Researcher: A tyrosine on one strand stands out at this site on the copper-binding protein from Chondromyces, our target. The binder is a nanobody, numbered sequentially rather than by an antibody scheme.

Target: MRAVFLVLFVSILCGGCERGPSAENSQKTPPAISSSAPRRTVRGVVKALPASRASVAIAHEEIPDYMKAMTMDFEVARPALLEGIKVGDTVSFTFVEAPGYRLVIEALEAAPATP

Starting binder: QVQLVESGGGLVQAGDSLRLSCAASGRTSSIALMAWFRQAPGKEREFVAAIFWSGGRTYYADSVRGRFTISKDNAKNTVNLRMNSLKSEDTAIYYCAARGKGRFPPFSLANFYDYWGQGTQVTVSS

Computed backbone of the complex, before any changes:
């Protein structure tokens, strides 16, 4: 069940977004993703690195009970996560489901290639 | 509550293009996600492509990425699959599937989907 996720979503929408000018500058910074939201760690091969470094395309390994192996675009929480990463690298990365049907990487590091 | 009807299948040659359509009827306002799956003889049903009804975000299996395009027409409650550069390994029965609103779904898993069409045959000869 994702009740904690739904509660956080409702809190974000009800609390901050209705207040106009005084909250606008703080709302331009993406809200921190809750520490209680489910995270998954998986390996994959980097297929594309857009110049903005706001996202990355990864051919990830199968995620049991969640998703078959496939190439997907993931948003990254910070461009710095992609420093030193090149197309073709094998990485281990942790992502979270964020509001708006987004998949956001919060941690990523180069890993040895799977045999 | 939701009925799905596929159309557009047929026999084509390798390299050809084909367009599949899936018409949804019934309680279509409850649909959050639609997808195409396919099944070749003797193989498991495999994910092809998905589209989220709100926002139109799309996902593709690696075997079709860059060749197939999923799209939707909200006014007609239809989802289309444009299949370009067809290969013999694309030969399969193609199924349309739908899921109601909820949490972020494991959209590449067939058992996640609640509604299924009867399928349309696509045969690619060399």
């Amino acid at each position: 069940m994702r009740a904690v996720f739904l509660v956080l979503f409702v809190s974000i929408l009800c609390g901050g977004c209705e207040r106009g000018p005084s909250a606008e500058n703080s709302q331009k910074t993406p809200p921190a993703i809750s520490s209680s939201a489910p995270r998954r760690t998986v390996r994959g091969v980097v297929k594309a690195l857009p110049a903005s470094r706001a996202s990355v395309a990864i051919a990830h390994e199968e995620i049991p009970d969640y998703m078959k192996a496939m190439t997907m675009d993931f948003e990254v929480a910070r461009p710095a996560l992609l420093e030193g990463i090149k197309v073709g690298d094998t990485v281990s990365f942790t992502f979270v489901e964020a509001p708006g049907y987004r998949l956001v990487i919060e941690a990523l590091e180069a890993a040895p290639a799977t045999p | 509550q939701v009925q799905l009807v596929e159309s557009g299948g047929g026999l084509v040659q390798a390299g050809d293009s084909l367009r599949l359509s899936c018409a949804a009827s019934g309680r279509t306002s409850s649909i959050a996600l639609m997808a195409w799956f396919r099944q070749a003889p003797g193989k498991e049903r495999e994910f092809v492509a998905a589209i989220f009804w709100s926002g139109g975000r799309t996902y593709y299996a690696d075997s079709v990425r860059g060749r197939f395009t999923i799209s939707k027409d909200n006014a007609k409650n239809t989802v289309n699959l444009r299949m370009n550069s067809l290969k013999s390994e694309d030969t399969a029965i193609y199924y349309c599937a739908a899921r109601g609103k909820g949490r972020f779904p494991p959209f590449s898993l067939a058992n996640f989907y609640d509604y299924w069409g009867q399928g349309t045959q696509v045969t690619v000869s060399s």

Where does the binder sit?

Modeller: Its CDR2 and CDR3 meet that tyrosine, the target's Y101. CDR3 also covers the target's loop from D65 to K68, while framework residues reach M70 and T71. All structures and outcomes here are computer predictions, not measurements.

Researcher: Each round changes the template, the best design so far. What does R to I at position 103, in CDR3, do?

Modeller: Predicted binding is essentially unchanged, so the template stays. Both side chains only graze the target's Y101. The binder's G102 loses a hydrogen bond to that tyrosine, while its Y59 gains one and its R57 packs there, which may even out.

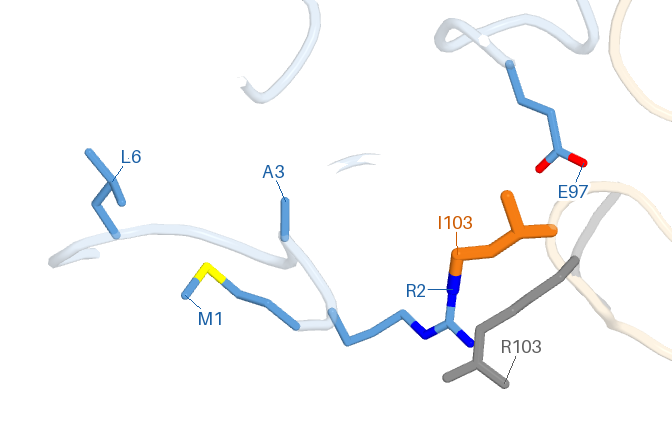
R to I at position 103 with target M1, R2, A3, L6 and E97; close-ups show the old side chain gray, the new orange and the target blue. Throughout, dashed lines are the polar contacts of just the one model drawn; the discussion ignores those that don't recur across predictions.

Researcher: And L to A at position 109, also in CDR3?

Modeller: The prediction stays about level, and leucine remains. It lies against the target's D65, Y66 and K68, whereas alanine makes no lasting contact. That packing apparently contributes little here.

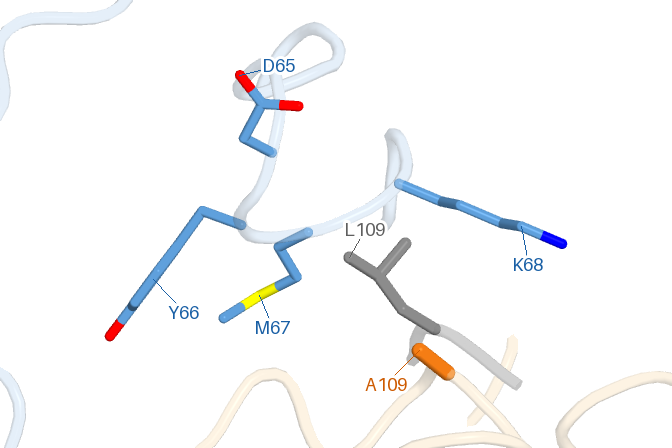
L to A at position 109, with target D65, Y66, M67 and K68.

Researcher: What about F to K at position 104, in the same loop?

Modeller: That is predicted to weaken binding greatly. The phenylalanine rests on the target's Y66, E97, Y101 and L103, and with lysine there is no reliable placement of the binder. A flexible, charged chain probably suits this largely hydrophobic patch poorly.

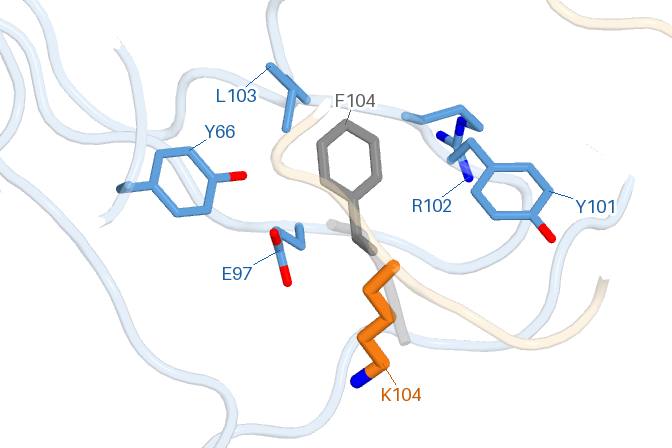
F to K at position 104, with target Y66, E97, Y101, R102 and L103.

Researcher: In CDR2, how does G to E at position 55 fare?

Modeller: It comes out ahead in the prediction and becomes the template. Glycine has no stable contact, but glutamate packs against the target's Y101, and the binder's R57 gains a hydrogen bond to the backbone of target G100. Both may help secure this edge of the site.

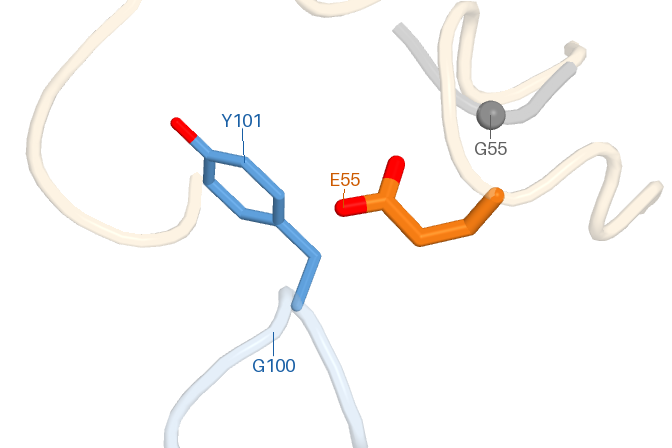
G to E at position 55, with target G100 and Y101.

Researcher: What happens with F to L at position 104?

Modeller: Predicted binding is sharply reduced. The ring's packing on the target's Y66, E97, Y101 and L103 gives way to an uncertain pose. Taken with lysine, this suggests that hydrophobicity is not enough and a broad, flat ring matters.

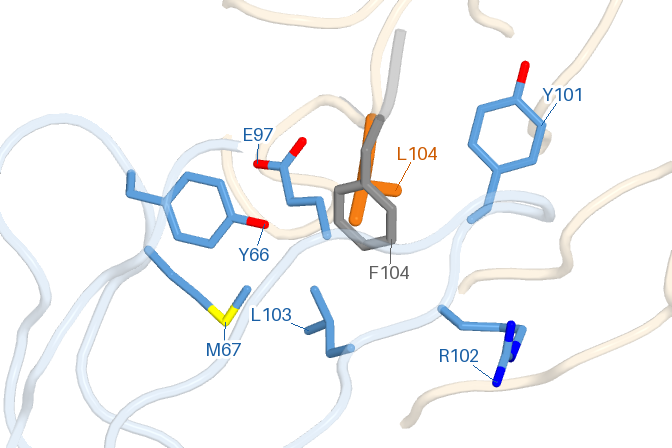
F to L at position 104, with target Y66, M67, E97, Y101, R102 and L103.

Researcher: And E to R at position 55?

Modeller: It is expected to reduce affinity, so glutamate stays. Arginine merely brushes the target's G100 instead of packing on Y101, and the binder's R57 loses its bond to G100. Perhaps a nearby positive charge unsettles R57 where a negative one steadies it.

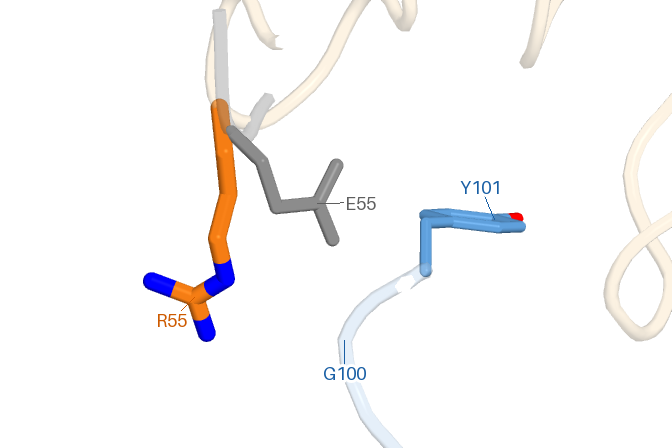
E to R at position 55, with target G100 and Y101.

Researcher: In CDR3, what of K to G at position 101?

Modeller: It falls far behind in the prediction, with no dependable pose. The binder's lysine hardly meets the target's Y101, so contacts don't explain the loss. Glycine may make the loop too flexible.

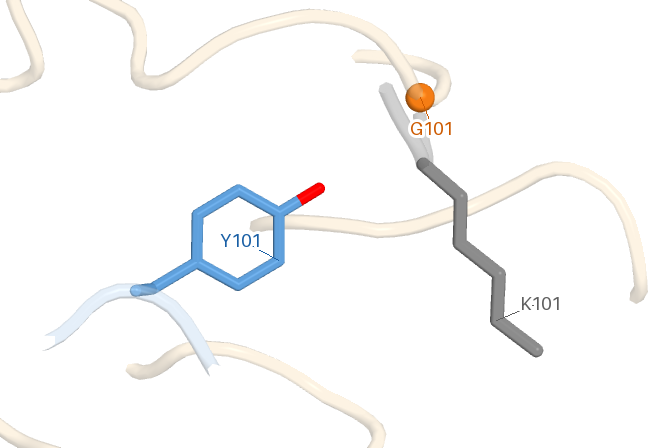
K to G at binder position 101, with target Y101.

Researcher: And K to V at position 101?

Modeller: Valine is predicted to weaken binding, though less than glycine, and the pose is again uncertain. Since lysine has so little contact to lose, its length or charge may support the loop's shape.

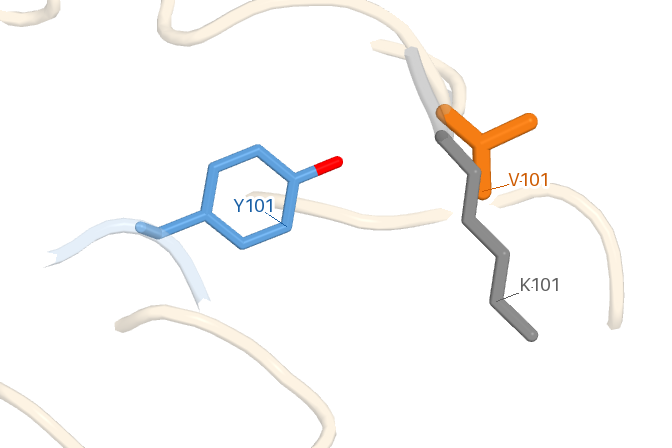
K to V at binder position 101, with target Y101.

Researcher: How about R to K at position 57, in CDR2?

Modeller: Predicted binding is reduced. Arginine hydrogen-bonds to the target's backbone at G100 and Y101 and packs on its R102, while lysine only skims Y101 and R102. Both are positive, so arginine's reach and forked hydrogen-bonding tip probably make the difference.

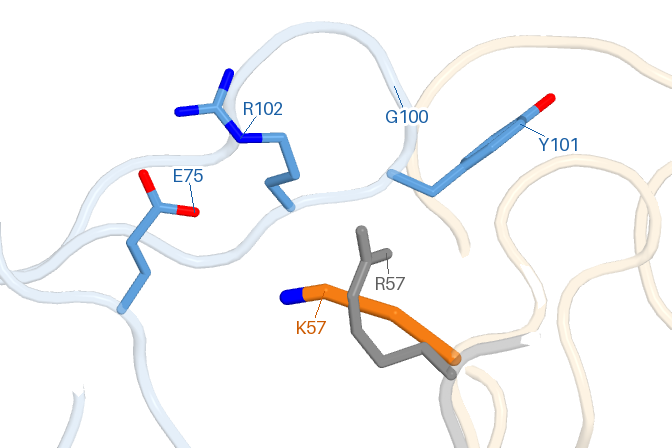
R to K at position 57, with target E75, G100, Y101 and R102.

Researcher: What does P to L at position 106 do in CDR3?

Modeller: It is predicted to destabilize the complex severely. Proline sits against the target's Y66, and with leucine the binder has no trustworthy position. Leucine is hydrophobic too, so proline's compact shape or backbone constraint may be what counts.

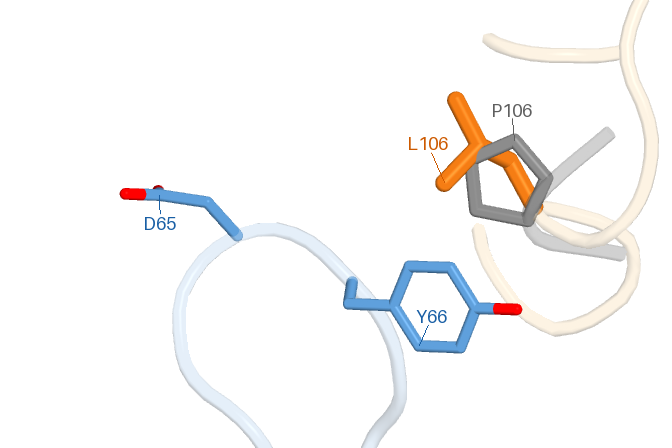
P to L at position 106, with target D65 and Y66.

Researcher: And P to G at position 106?

Modeller: This comes out behind in the prediction, by less than leucine, and also leaves the pose in doubt. Glycine removes the ring that meets target Y66 and presumably loosens the backbone.

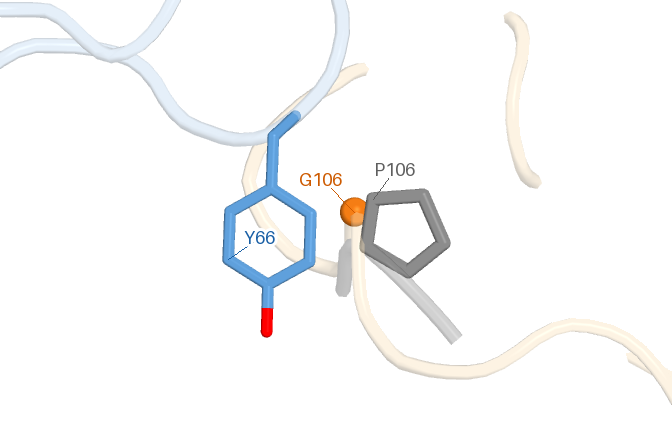
P to G at position 106, with target Y66.

Researcher: What about R to I at position 103 on the current template?

Modeller: Now it is expected to reduce affinity greatly, and no convincing pose emerges. Arginine only grazes the target's P38, E97 and Y101, which doesn't account for the drop. The templates differ only at position 55, so a neutral result need not transfer even between close relatives.

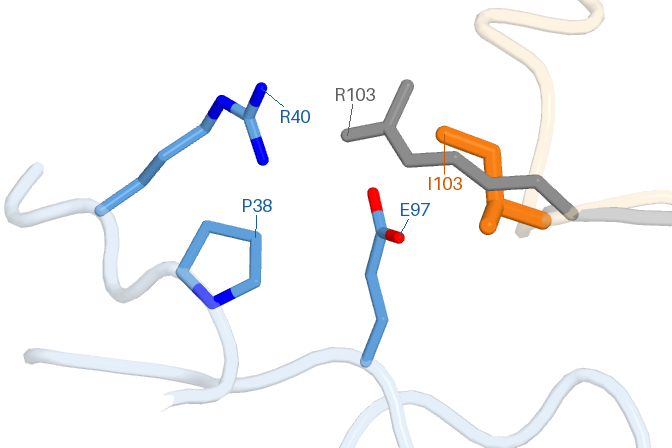
R to I at position 103, with target P38, R40 and E97.

Researcher: How does P to F at position 105, in CDR3, fare?

Modeller: Predicted binding is greatly improved, making this the template. Proline packs only on the target's Y101, whereas phenylalanine also reaches Y66, M67, E97, R102 and L103, probably filling a hydrophobic hollow between loop and strands. The pose shifts. The binder's F104 leaves Y66 and E97, and its G102 loses the bond to Y101, while its S108 and L109 gain packing on target K68 and M67, respectively.

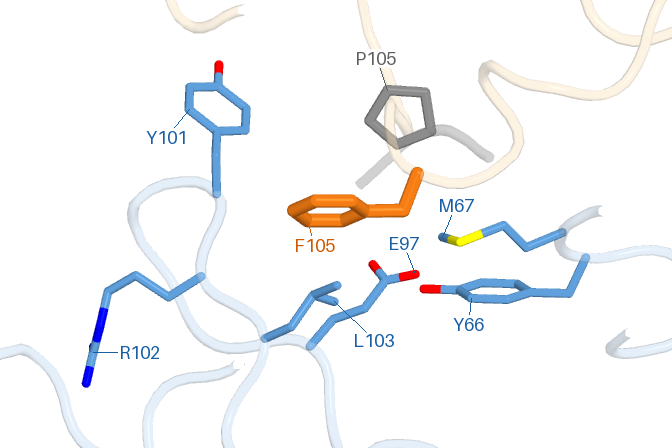
P to F at position 105, with target Y66, M67, E97, Y101, R102 and L103.

Researcher: And F to M at position 52, in CDR2?

Modeller: It is predicted to strengthen binding and is carried forward. Both residues pack on the target's Y101, so the contacts offer no clear reason. Flexible methionine may fit the shifted pose more easily.

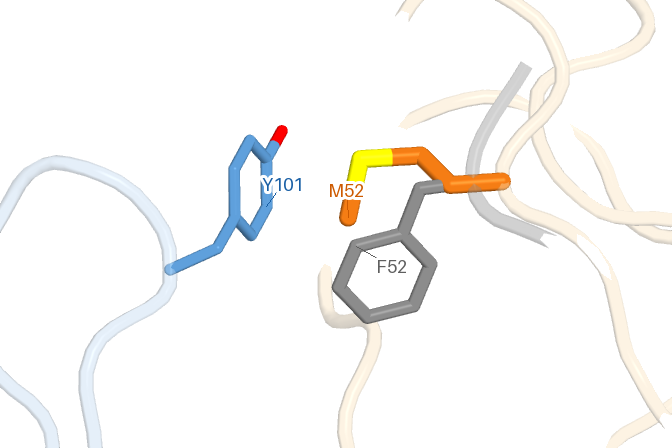
F to M at position 52, with target Y101.

Researcher: What happens with F to P at position 105?

Modeller: It comes out far behind in the prediction. Phenylalanine's broad contact, now including the target's M72, shrinks to Y101 alone. The pose shifts, and the binder's R65, G102 and F104 regain contacts with target T71, Y101 and E97, respectively, apparently too little to replace the ring.

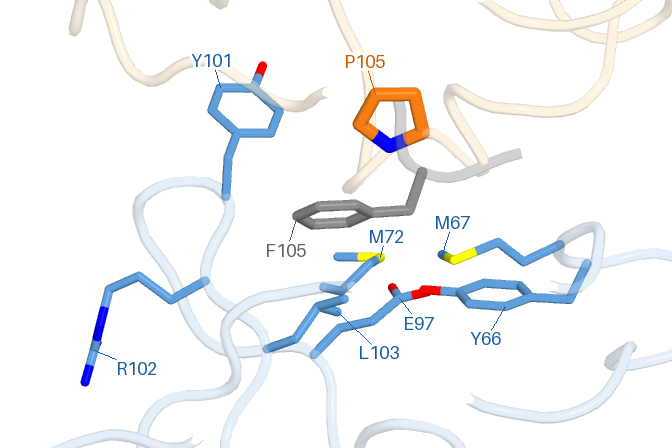
F to P at position 105, with target Y66, M67, M72, E97, Y101, R102 and L103.

Researcher: And P to G at position 106 on this template?

Modeller: That is predicted to weaken binding markedly. Glycine scarcely reaches the target's Y66, where proline packs, and the binder's F105 loses target M72. Proline may therefore also hold its neighbour in place.

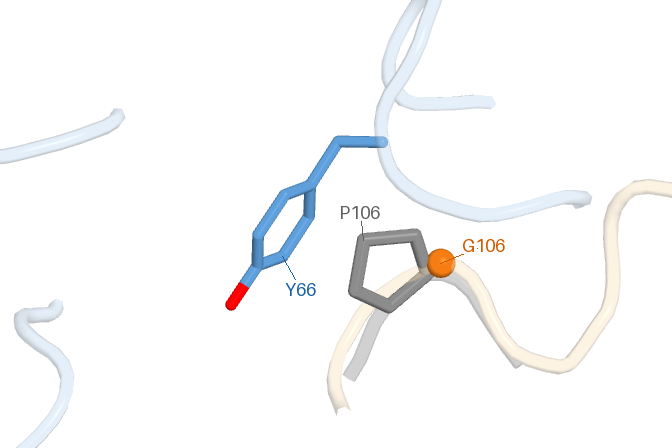
P to G at position 106, with target Y66.

Researcher: Which design is best overall?

Modeller: The one combining G to E at position 55, P to F at position 105 and F to M at position 52. It is far ahead of the start in the prediction, with a confidently modelled interface.

Final binder: QVQLVESGGGLVQAGDSLRLSCAASGRTSSIALMAWFRQAPGKEREFVAAIMWSEGRTYYADSVRGRFTISKDNAKNTVNLRMNSLKSEDTAIYYCAARGKGRFFPFSLANFYDYWGQGTQVTVSS

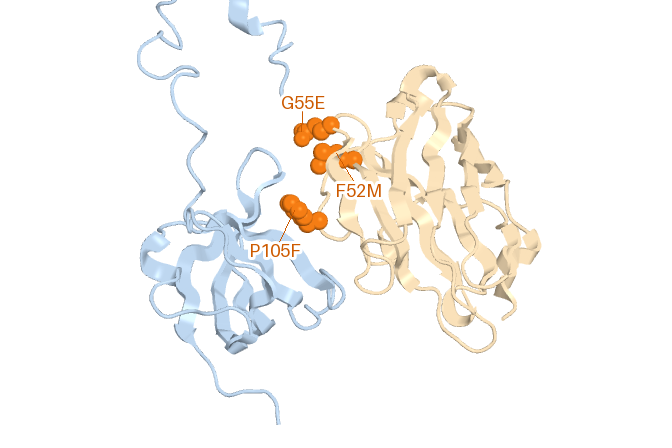
The final complex, with the target pale blue, the binder pale orange and side chains differing from the start as orange spheres.

Researcher: So what does this target want from a binder?

Modeller: The predictions favor an aromatic ring at binder position 105, spanning the target's Y66, M67, M72, Y101 and L103, flanked by phenylalanine at 104 and proline at 106. Near target Y101, they favor methionine at 52, arginine at 57 for backbone hydrogen bonds, and glutamate at 55, although it has no steady contact in the final model.

The binder's Y59 and F107 cover target methionines, and its D62, R65 and S108 hydrogen-bond to target T71 or K68, but none of these is varied. Leucine at 109 appears dispensable, at least in the starting design.

Avoid losing the rings at 104 to 106, putting arginine at 55, or using lysine at 57. The predictions also favor keeping the binder's K101 and R103 despite their sparse contacts, even though R103 ends up near the target's like-charged R40.